Reshaping a minibinder against a SnoaL-like protein

The target is a SnoaL-like domain-containing protein from Alphaproteobacteria.

Target sequence: MSTPNSATISAFIHAQVQAWNQRDKKAFLAAYRKIAPGKLTIEYVGRSAPADGWAVLEQMWENTNAIVDIEEVLLSVNGSEAACHNINHMPSRDLKIHTVELYAFDGDDVNVRYFINNN

Starting binder sequence: DDDDEEELLDELEEFAYEKLRRAKEYLRENGESTDISQFLASNSLPPGVIPEIIFANVILEEVRRRRRRRRRR

Folding the sequences together gives this model.
């Protein structure tokens, strides 16, 4: 089947967060490779244009993995889309950055839209 | 205490500026312009610096927000 079903999408969302928190770069990238064997596109909405998601993931890991733990707050999967609310806990322990992340799955392709808003 | 919070905000700001400095080094190493403001204005950030620049800017936005609140009250 070209487009993943909801169980596969849910498993992907949890697996990539688990890999992130375990500092397991190979597992983190492998989860994305499995769900997005075609094109991966990532956009920080209102802050960047959609871009090559593989380059973005590599830099995201390099820049923040060692200092950020992700807390999953809510996941909603409907058809070929997922919406989740995560809390990114940062070095000071007193700073939390909330994200809403929208995933669209179309065959082998995945589009990710991150919303980061402090207000 | 206000002095303790201002010190924390200074440390966060310095952390964010260090991230921006590293992003400029990356751009230069890859033969790109180091004019981050131009990239932001044209919505054309190279993918290899996007998370670092966004992370730094989100931190700076939070620092500025907390400083504005302190000035208002």
């Amino acid at each position: 089947m070209s487009t993943p079903n909801s169980a596969t999408i849910s498993a992907f969302i949890h697996a990539q967060v688990q890999a992130w928190n375990q500092r397991d770069k190979k597992a983190f990238l492998a989860a994305y490779r499995k769900i997005a064997p075609g094109k991966l596109t990532i956009e920080y909405v209102g802050r960047s244009a959609p871009a090559d998601g593989w380059a973005v993931l590599e830099q995201m890991w390099e820049n923040t993995n060692a200092i950020v733990d992700i807390e999953e707050v809510l996941l909603s999967v409907n058809g070929s889309e997922a919406a989740c609310h995560n809390i990114n806990h940062m070095p000071s322990r007193d700073l939390k950055i909330h994200t809403v992340e929208l995933y669209a799955f179309d065959g082998d392709d995945v589009n990710v839209r991150y919303f980061i808003n402090n207000n | 205490d206000d002095d303790d919070e201002e010190e924390l905000l200074d440390e966060l700001e310095e952390f964010a500026y260090e991230k921006l400095r590293r992003a400029k080094e990356y751009l230069r190493e890859n033969g790109e312009s180091t004019d981050i403001s131009q990239f932001l204005a044209s919505n054309s950030l190279p993918p290899g610096v996007i998370p670092e620049i966004i992370f730094a800017n989100v931190i700076l936005e939070e620092v500025r927000r907390r400083r504005r609140r302190r000035r208002r009250r």

However believable they seem, the structures and binding effects here are all computed, not measured.

The first candidate makes two replacements in the binder, G48Y and V58S. Gly48, in a loop, grazes the target's Gln59. Val58, in the third helix, rests against the target's Ile97 and Ile116, and its backbone hydrogen-bonds to Asn118. Computed binding goes down sharply, and no reliable pose emerges. A small polar serine probably covers the isoleucines poorly, and tyrosine may crowd the loop, but either could be responsible. The starting design remains the template, the best design so far and the basis for the next candidate.

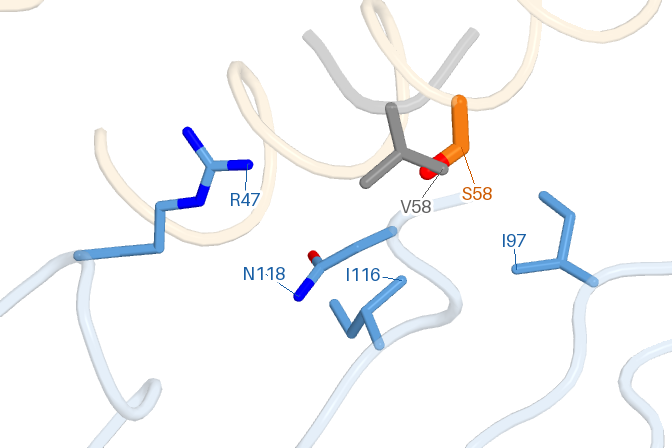
V58S near the target's Ile97, Ile116 and Asn118, with the old side chain gray, the new one orange and target residues blue. Throughout, dashed lines are the polar contacts of just the one model drawn; the discussion ignores those that don't recur across predictions.

Next come F55L and R66Y, both in the third helix. Phe55 sits against the target's Thr64, Ile67, Met90 and Ile97, while Arg66 only brushes Asp94 and Leu95. The pair is predicted to be very damaging, leaving the binder's position uncertain. Leucine may be too small to span this mostly hydrophobic patch, though losing the arginine could also matter.

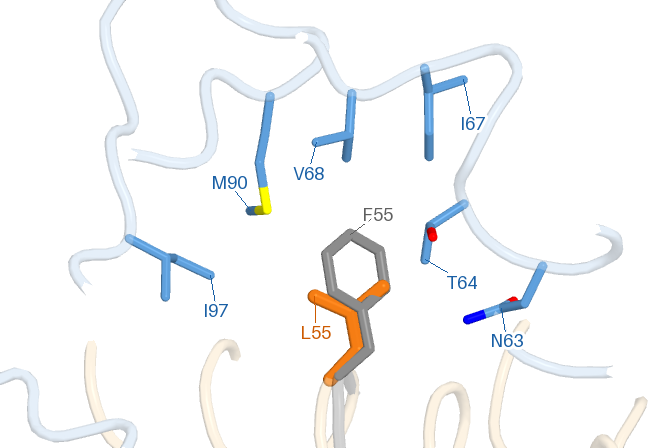
F55L overlaid on the earlier pose, with the target's Thr64, Ile67, Met90 and Ile97.

R66Q changes that same arginine, with its light touch on the target's Asp94 and Leu95, on its own. Computed binding goes down, and the complex cannot be placed with confidence. Such slim contacts hardly explain the loss, but both glutamine and the earlier tyrosine remove a positive charge that may be attracted to Asp94.

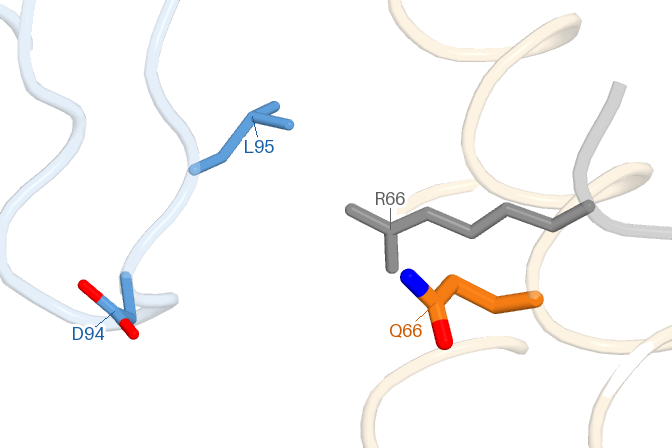
R66Q beside the target's Asp94 and Leu95.

In the binder's first helix, F15Q and R22A replace a phenylalanine lying against the target's Ile67 and an arginine that skims Asn63. This candidate is predicted to be severely damaging and has no dependable pose. Trading an aromatic ring for a polar amide beside isoleucine is the likelier cause, although the two replacements are not separated.

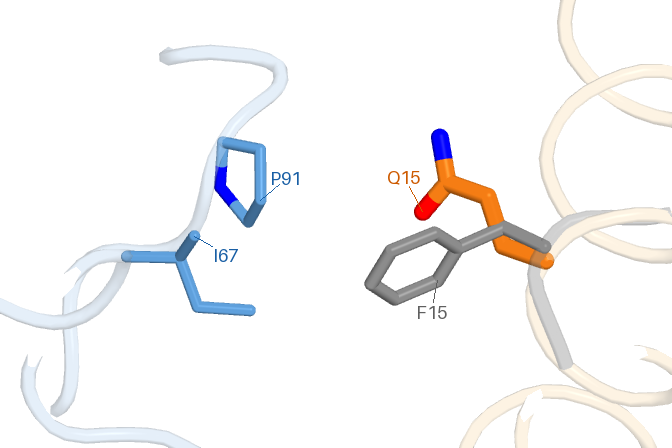
F15Q superimposed on the earlier pose, near the target's Ile67 and Pro91.

E52R reverses the charge of a third-helix glutamate that leans on the target's Asn63. Down goes computed binding, by a wide margin, with no trustworthy pose to inspect. Arginine's bulky, positively charged tip may fit badly against this helix of the target.

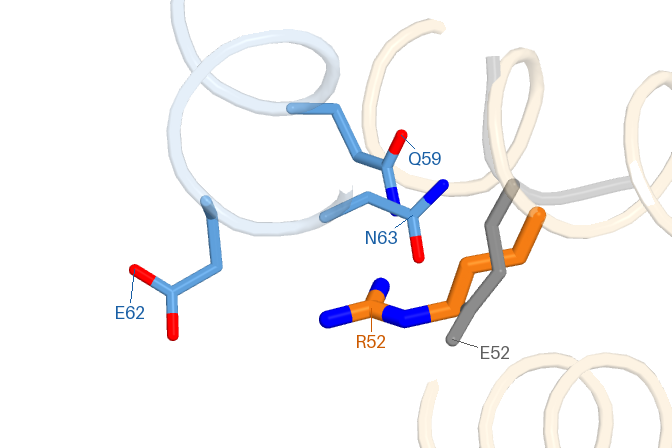
E52R placed on the earlier pose, with the target's Gln59, Glu62 and Asn63.

The next candidate combines N43H and I50V. The binder's loop residue Asn43 touches the target's Ser48 and Ala49 and hydrogen-bonds to the Ala49 backbone, while Ile50 nestles against Tyr44 and Ser48. Together the replacements are predicted to be highly damaging, and the docking becomes uncertain. Histidine may miss the hydrogen bond, or the shorter valine may leave a gap beside the tyrosine.

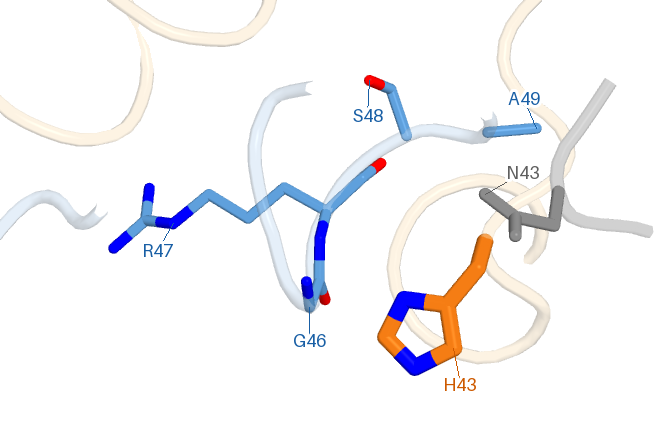
N43H by the target's Arg47, Ser48 and Ala49.

R22H and P47A replace the arginine that skims the target's Asn63 and a loop proline resting on its Ala51. Computed binding goes up, and this candidate becomes the template. His22 makes no lasting contact with the target, while Ala47 lightly touches Ala51, Asp52, Ala55 and Val56. Without proline's rigid ring the loop may settle more comfortably, but the gain belongs to the pair.

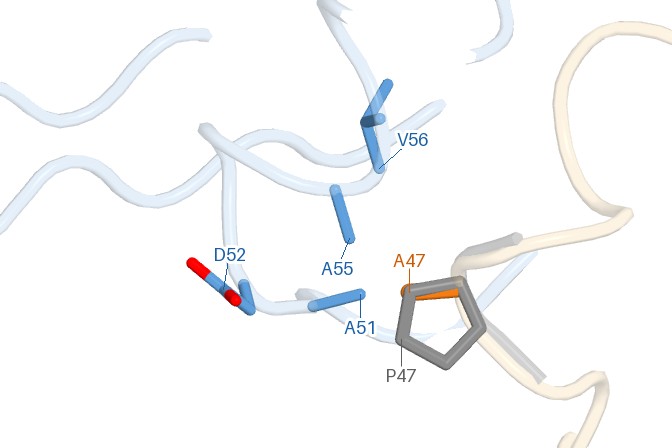
P47A alongside the target's Ala51, Asp52, Ala55 and Val56.

L12F enlarges a first-helix leucine that lies against the target's Arg93. The replacement is predicted to be strongly damaging, and no convincing pose is found. Aromatic rings often stack well on arginine, so the trouble may be a lack of room for a broad, rigid side chain.

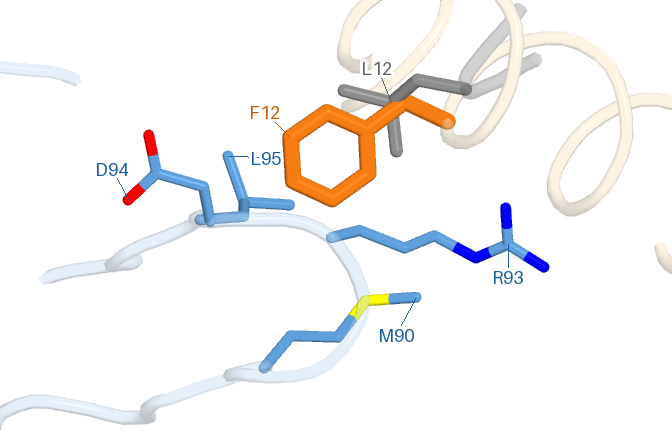
L12F overlaid on the earlier pose, near the target's Met90, Arg93 and Leu95.

P51A and F55A alter the binder's third helix. Pro51 fits against the target's Val56, Gln59 and Met60, and Phe55 covers the patch around Ile67, Met90 and Ile97. Computed binding goes down steeply, without a reliable pose. Two alanines probably leave too much hydrophobic surface uncovered, though each one's share is unknown.

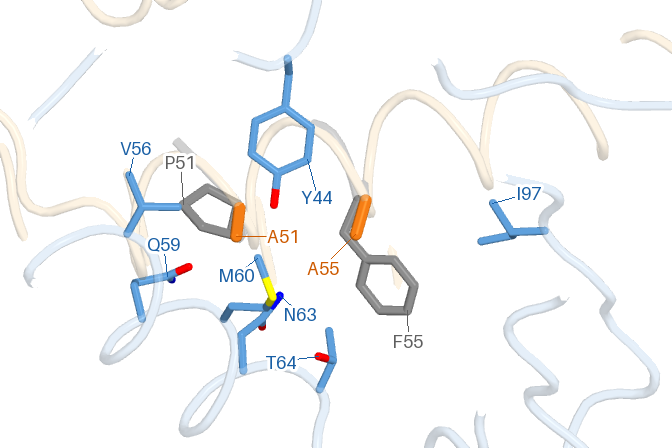
P51A and F55A set on the earlier pose, with the target's Val56, Gln59, Met60, Thr64 and Ile97.

Another candidate pairs E11A with E52D. Glu11 just reaches the target's Arg93. Glu52 lies on Asn63 and, in this template, makes a backbone hydrogen bond with Gln59. The combination is predicted to be very damaging, and its pose is unresolved. Aspartate holds its charge closer to the backbone and offers less surface for packing, while alanine gives up a possible attraction to Arg93. Either could contribute.

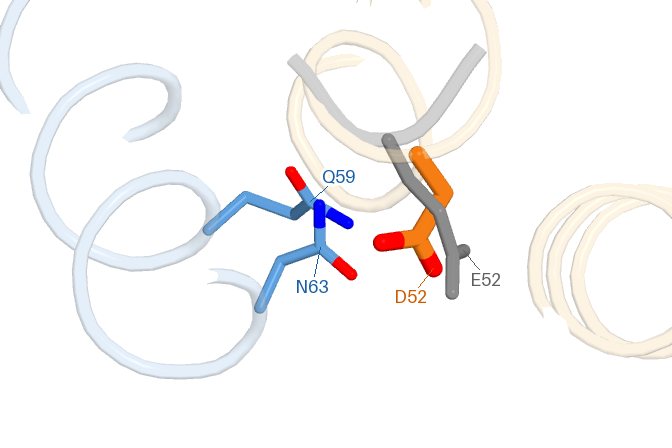
E52D superimposed on the earlier pose, beside the target's Gln59 and Asn63.

E52M changes only that glutamate, the one touching the target's Gln59 and Asn63. It is predicted to be advantageous and joins the template. Met52 still lies against Asn63, although the hydrogen bond with Gln59 disappears. Elsewhere, the binder's Phe15 loses contact with the target's Met90, as does Ile59 with Leu95, so added contacts cannot explain the gain. Taken with the arginine and aspartate candidates, it suggests that a flexible, uncharged chain suits this spot, perhaps because it costs less to shield from water.

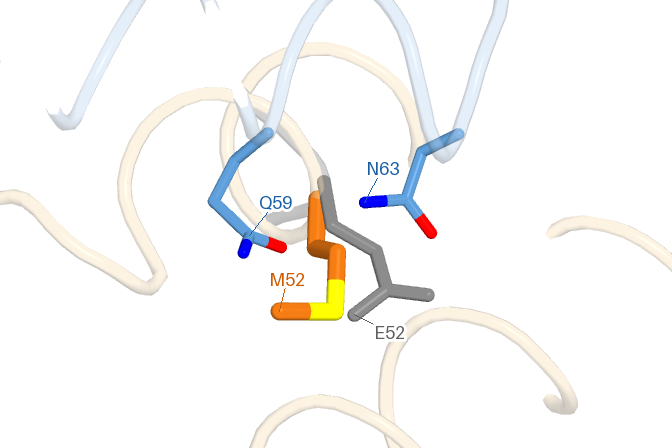
E52M next to the target's Gln59 and Asn63.

N43V and I59A replace the asparagine bonded to the backbone of the target's Ala49 and a third-helix isoleucine that now rests on Met90. Computed binding goes far down, and the binder has no well-defined placement. Valine's side chain cannot hydrogen-bond and alanine offers little hydrophobic surface, so both are plausible causes.

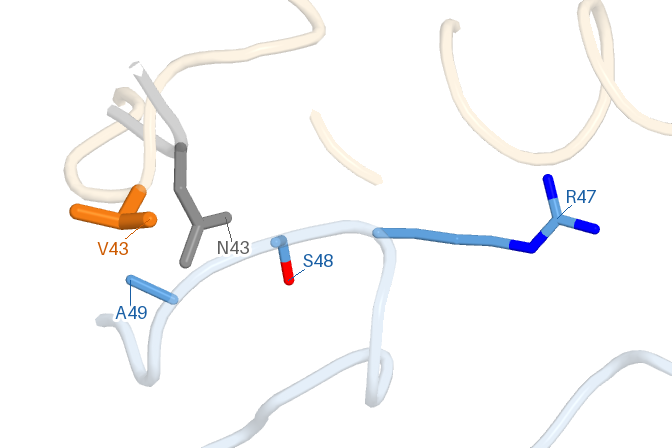
N43V placed on the earlier pose, near the target's Arg47, Ser48 and Ala49.

N57L swaps a third-helix asparagine that grazes the target's Arg47. The replacement is predicted to be tolerated, with binding about level, and the template stays as it is. Leu57 touches Arg47 just as lightly, so the position probably lies too near the rim for extra hydrophobic surface to pay.

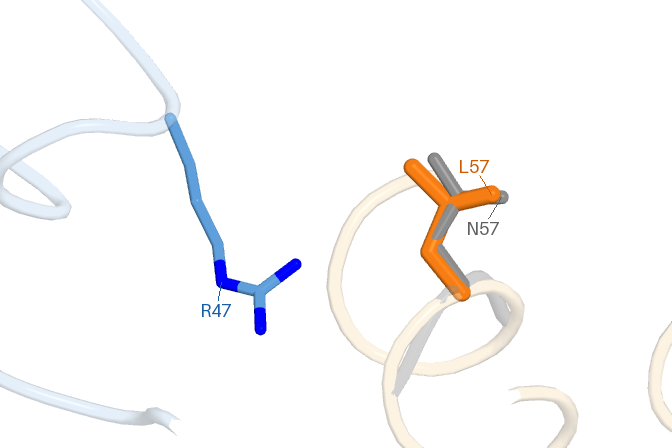
N57L beside the target's Arg47.

D1S and I53V change the binder's first residue and one in its third helix, neither in steady contact with the target. The pair is predicted to be advantageous, and both are carried into the template. Ser1 and Val53 also stay clear of the target, so contacts offer no explanation. An effect on the binder's own fold or charge is possible.

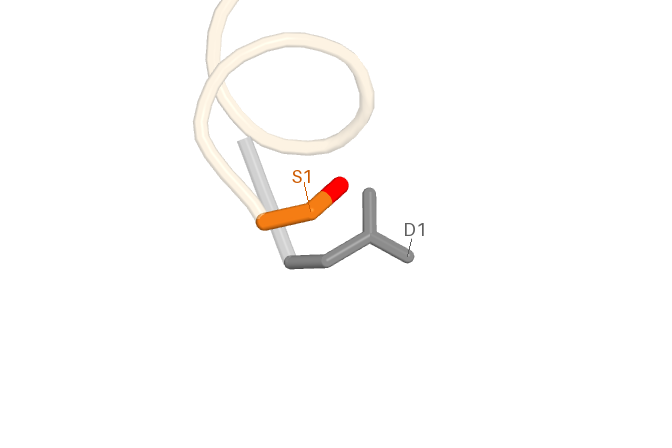
D1S, with no target residue near enough to be drawn.

N43G and G48V both fall in the binder's loop, where Asn43 touches and hydrogen-bonds to the target's Ala49 and Gly48 brushes Gln59. Computed binding goes down heavily. Gly43 loses the hydrogen bond and hardly reaches Ala49, and Val48 makes only faint contact with Ala55 and Gln59. The lost bond is a likely cost, and the loop may also need glycine's backbone freedom at 48. Both ideas fit the earlier candidates, but neither position is changed alone.

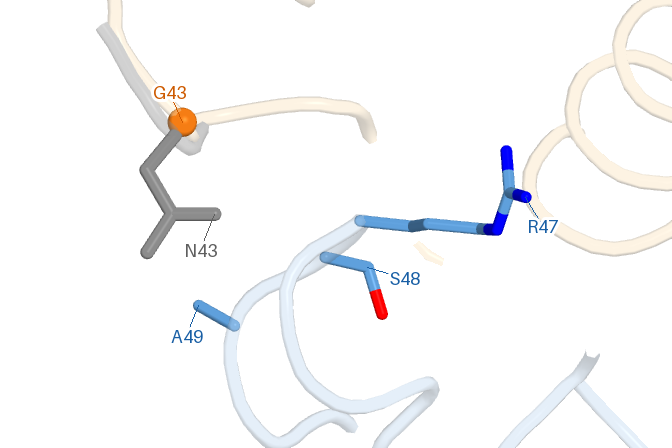
N43G by the target's Arg47, Ser48 and Ala49.

P51S and E62D replace the proline seated on the target's Val56, Gln59 and Met60 and a third-helix glutamate lying along Leu95. The predicted effect is severely damaging. Asp62 still meets Leu95, but Ser51 keeps only Met60. The binder's Phe55 also slips off the target's Met90, while Asn43 picks up Ser48. Losing the proline ring's fit seems the likelier cause, in keeping with the earlier alanine, though the shorter aspartate may contribute.

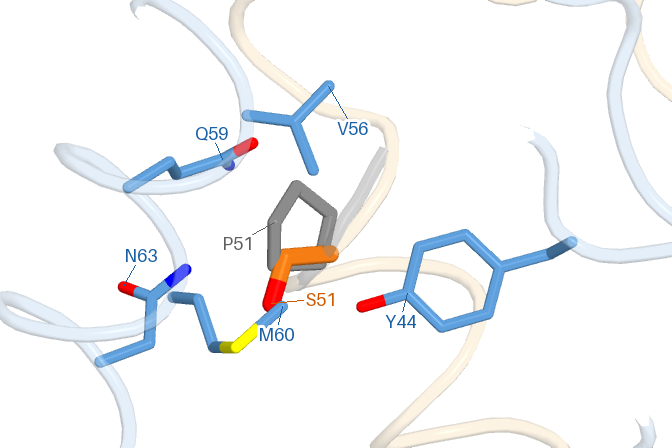
P51S among the target's Tyr44, Val56, Gln59, Met60 and Asn63.

K19G removes a first-helix lysine that hydrogen-bonds to the backbone of the target's Asn63. Computed binding goes down. Gly19 holds no steady contact, and the binder's Phe15 parts from the target's Arg93, although Asn43 gains a contact with Ser48. The missing hydrogen bond probably matters, and glycine may also loosen the helix.

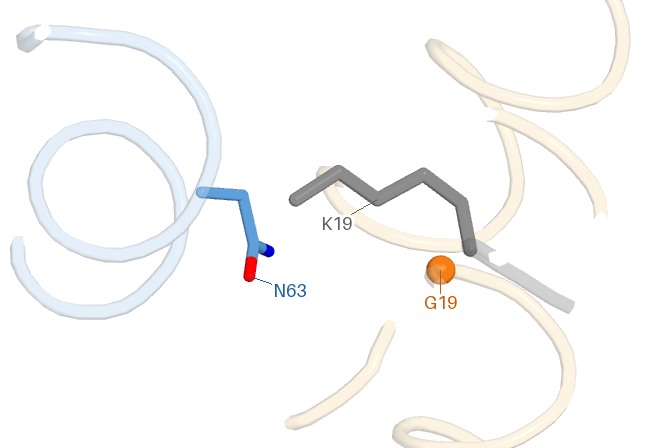
K19G near the target's Asn63.

The best design overall is the template carrying D1S, R22H, P47A, E52M and I53V. Its predicted binding is far better than that of the starting design, and its interface is modelled with confidence.

Final binder sequence: SDDDEEELLDELEEFAYEKLRHAKEYLRENGESTDISQFLASNSLPAGVIPMVIFANVILEEVRRRRRRRRRR

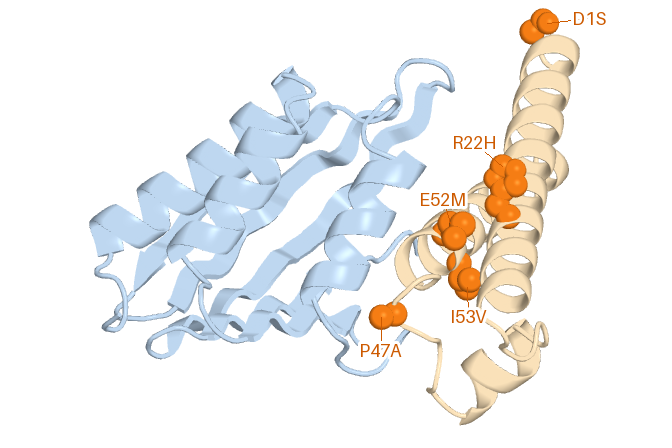
The final complex, with the target pale blue, the binder pale orange and side chains that differ from the start as orange spheres.

The predictions favor a binder whose third helix covers the target's hydrophobic surface closely. That means a large aromatic ring at binder position 55 against the target's Ile67, Met90 and Ile97, valine at 58 against Ile97 and Ile116, proline at 51 against Val56 and Met60, and isoleucines at 50 and 54 on Tyr44. From the first helix, Phe15 covers the target's Ile67, Met90 and Arg93, and Leu8 and Leu12 lie along Arg93. Support for these choices comes mostly from modelled contacts and paired replacements, so their individual weights are uncertain.

Around that core, the predictions favor uncharged methionine at binder position 52 beside the target's Asn63, and hydrogen-bonding side chains at 19 and 43 to meet the backbones of the target's Asn63 and Ala49. The binder's Glu61 forms a salt bridge with the target's Arg47, though it is never varied, and Arg66 appears worth keeping near Asp94. Position 57 accepts either asparagine or leucine. The changes to avoid, on these predictions, are shrinking the hydrophobic core residues or making them polar, enlarging Leu12 to phenylalanine, putting arginine at 52, stripping the side chain from Lys19 and, less certainly, replacing Asn43 or adding bulk at Gly48.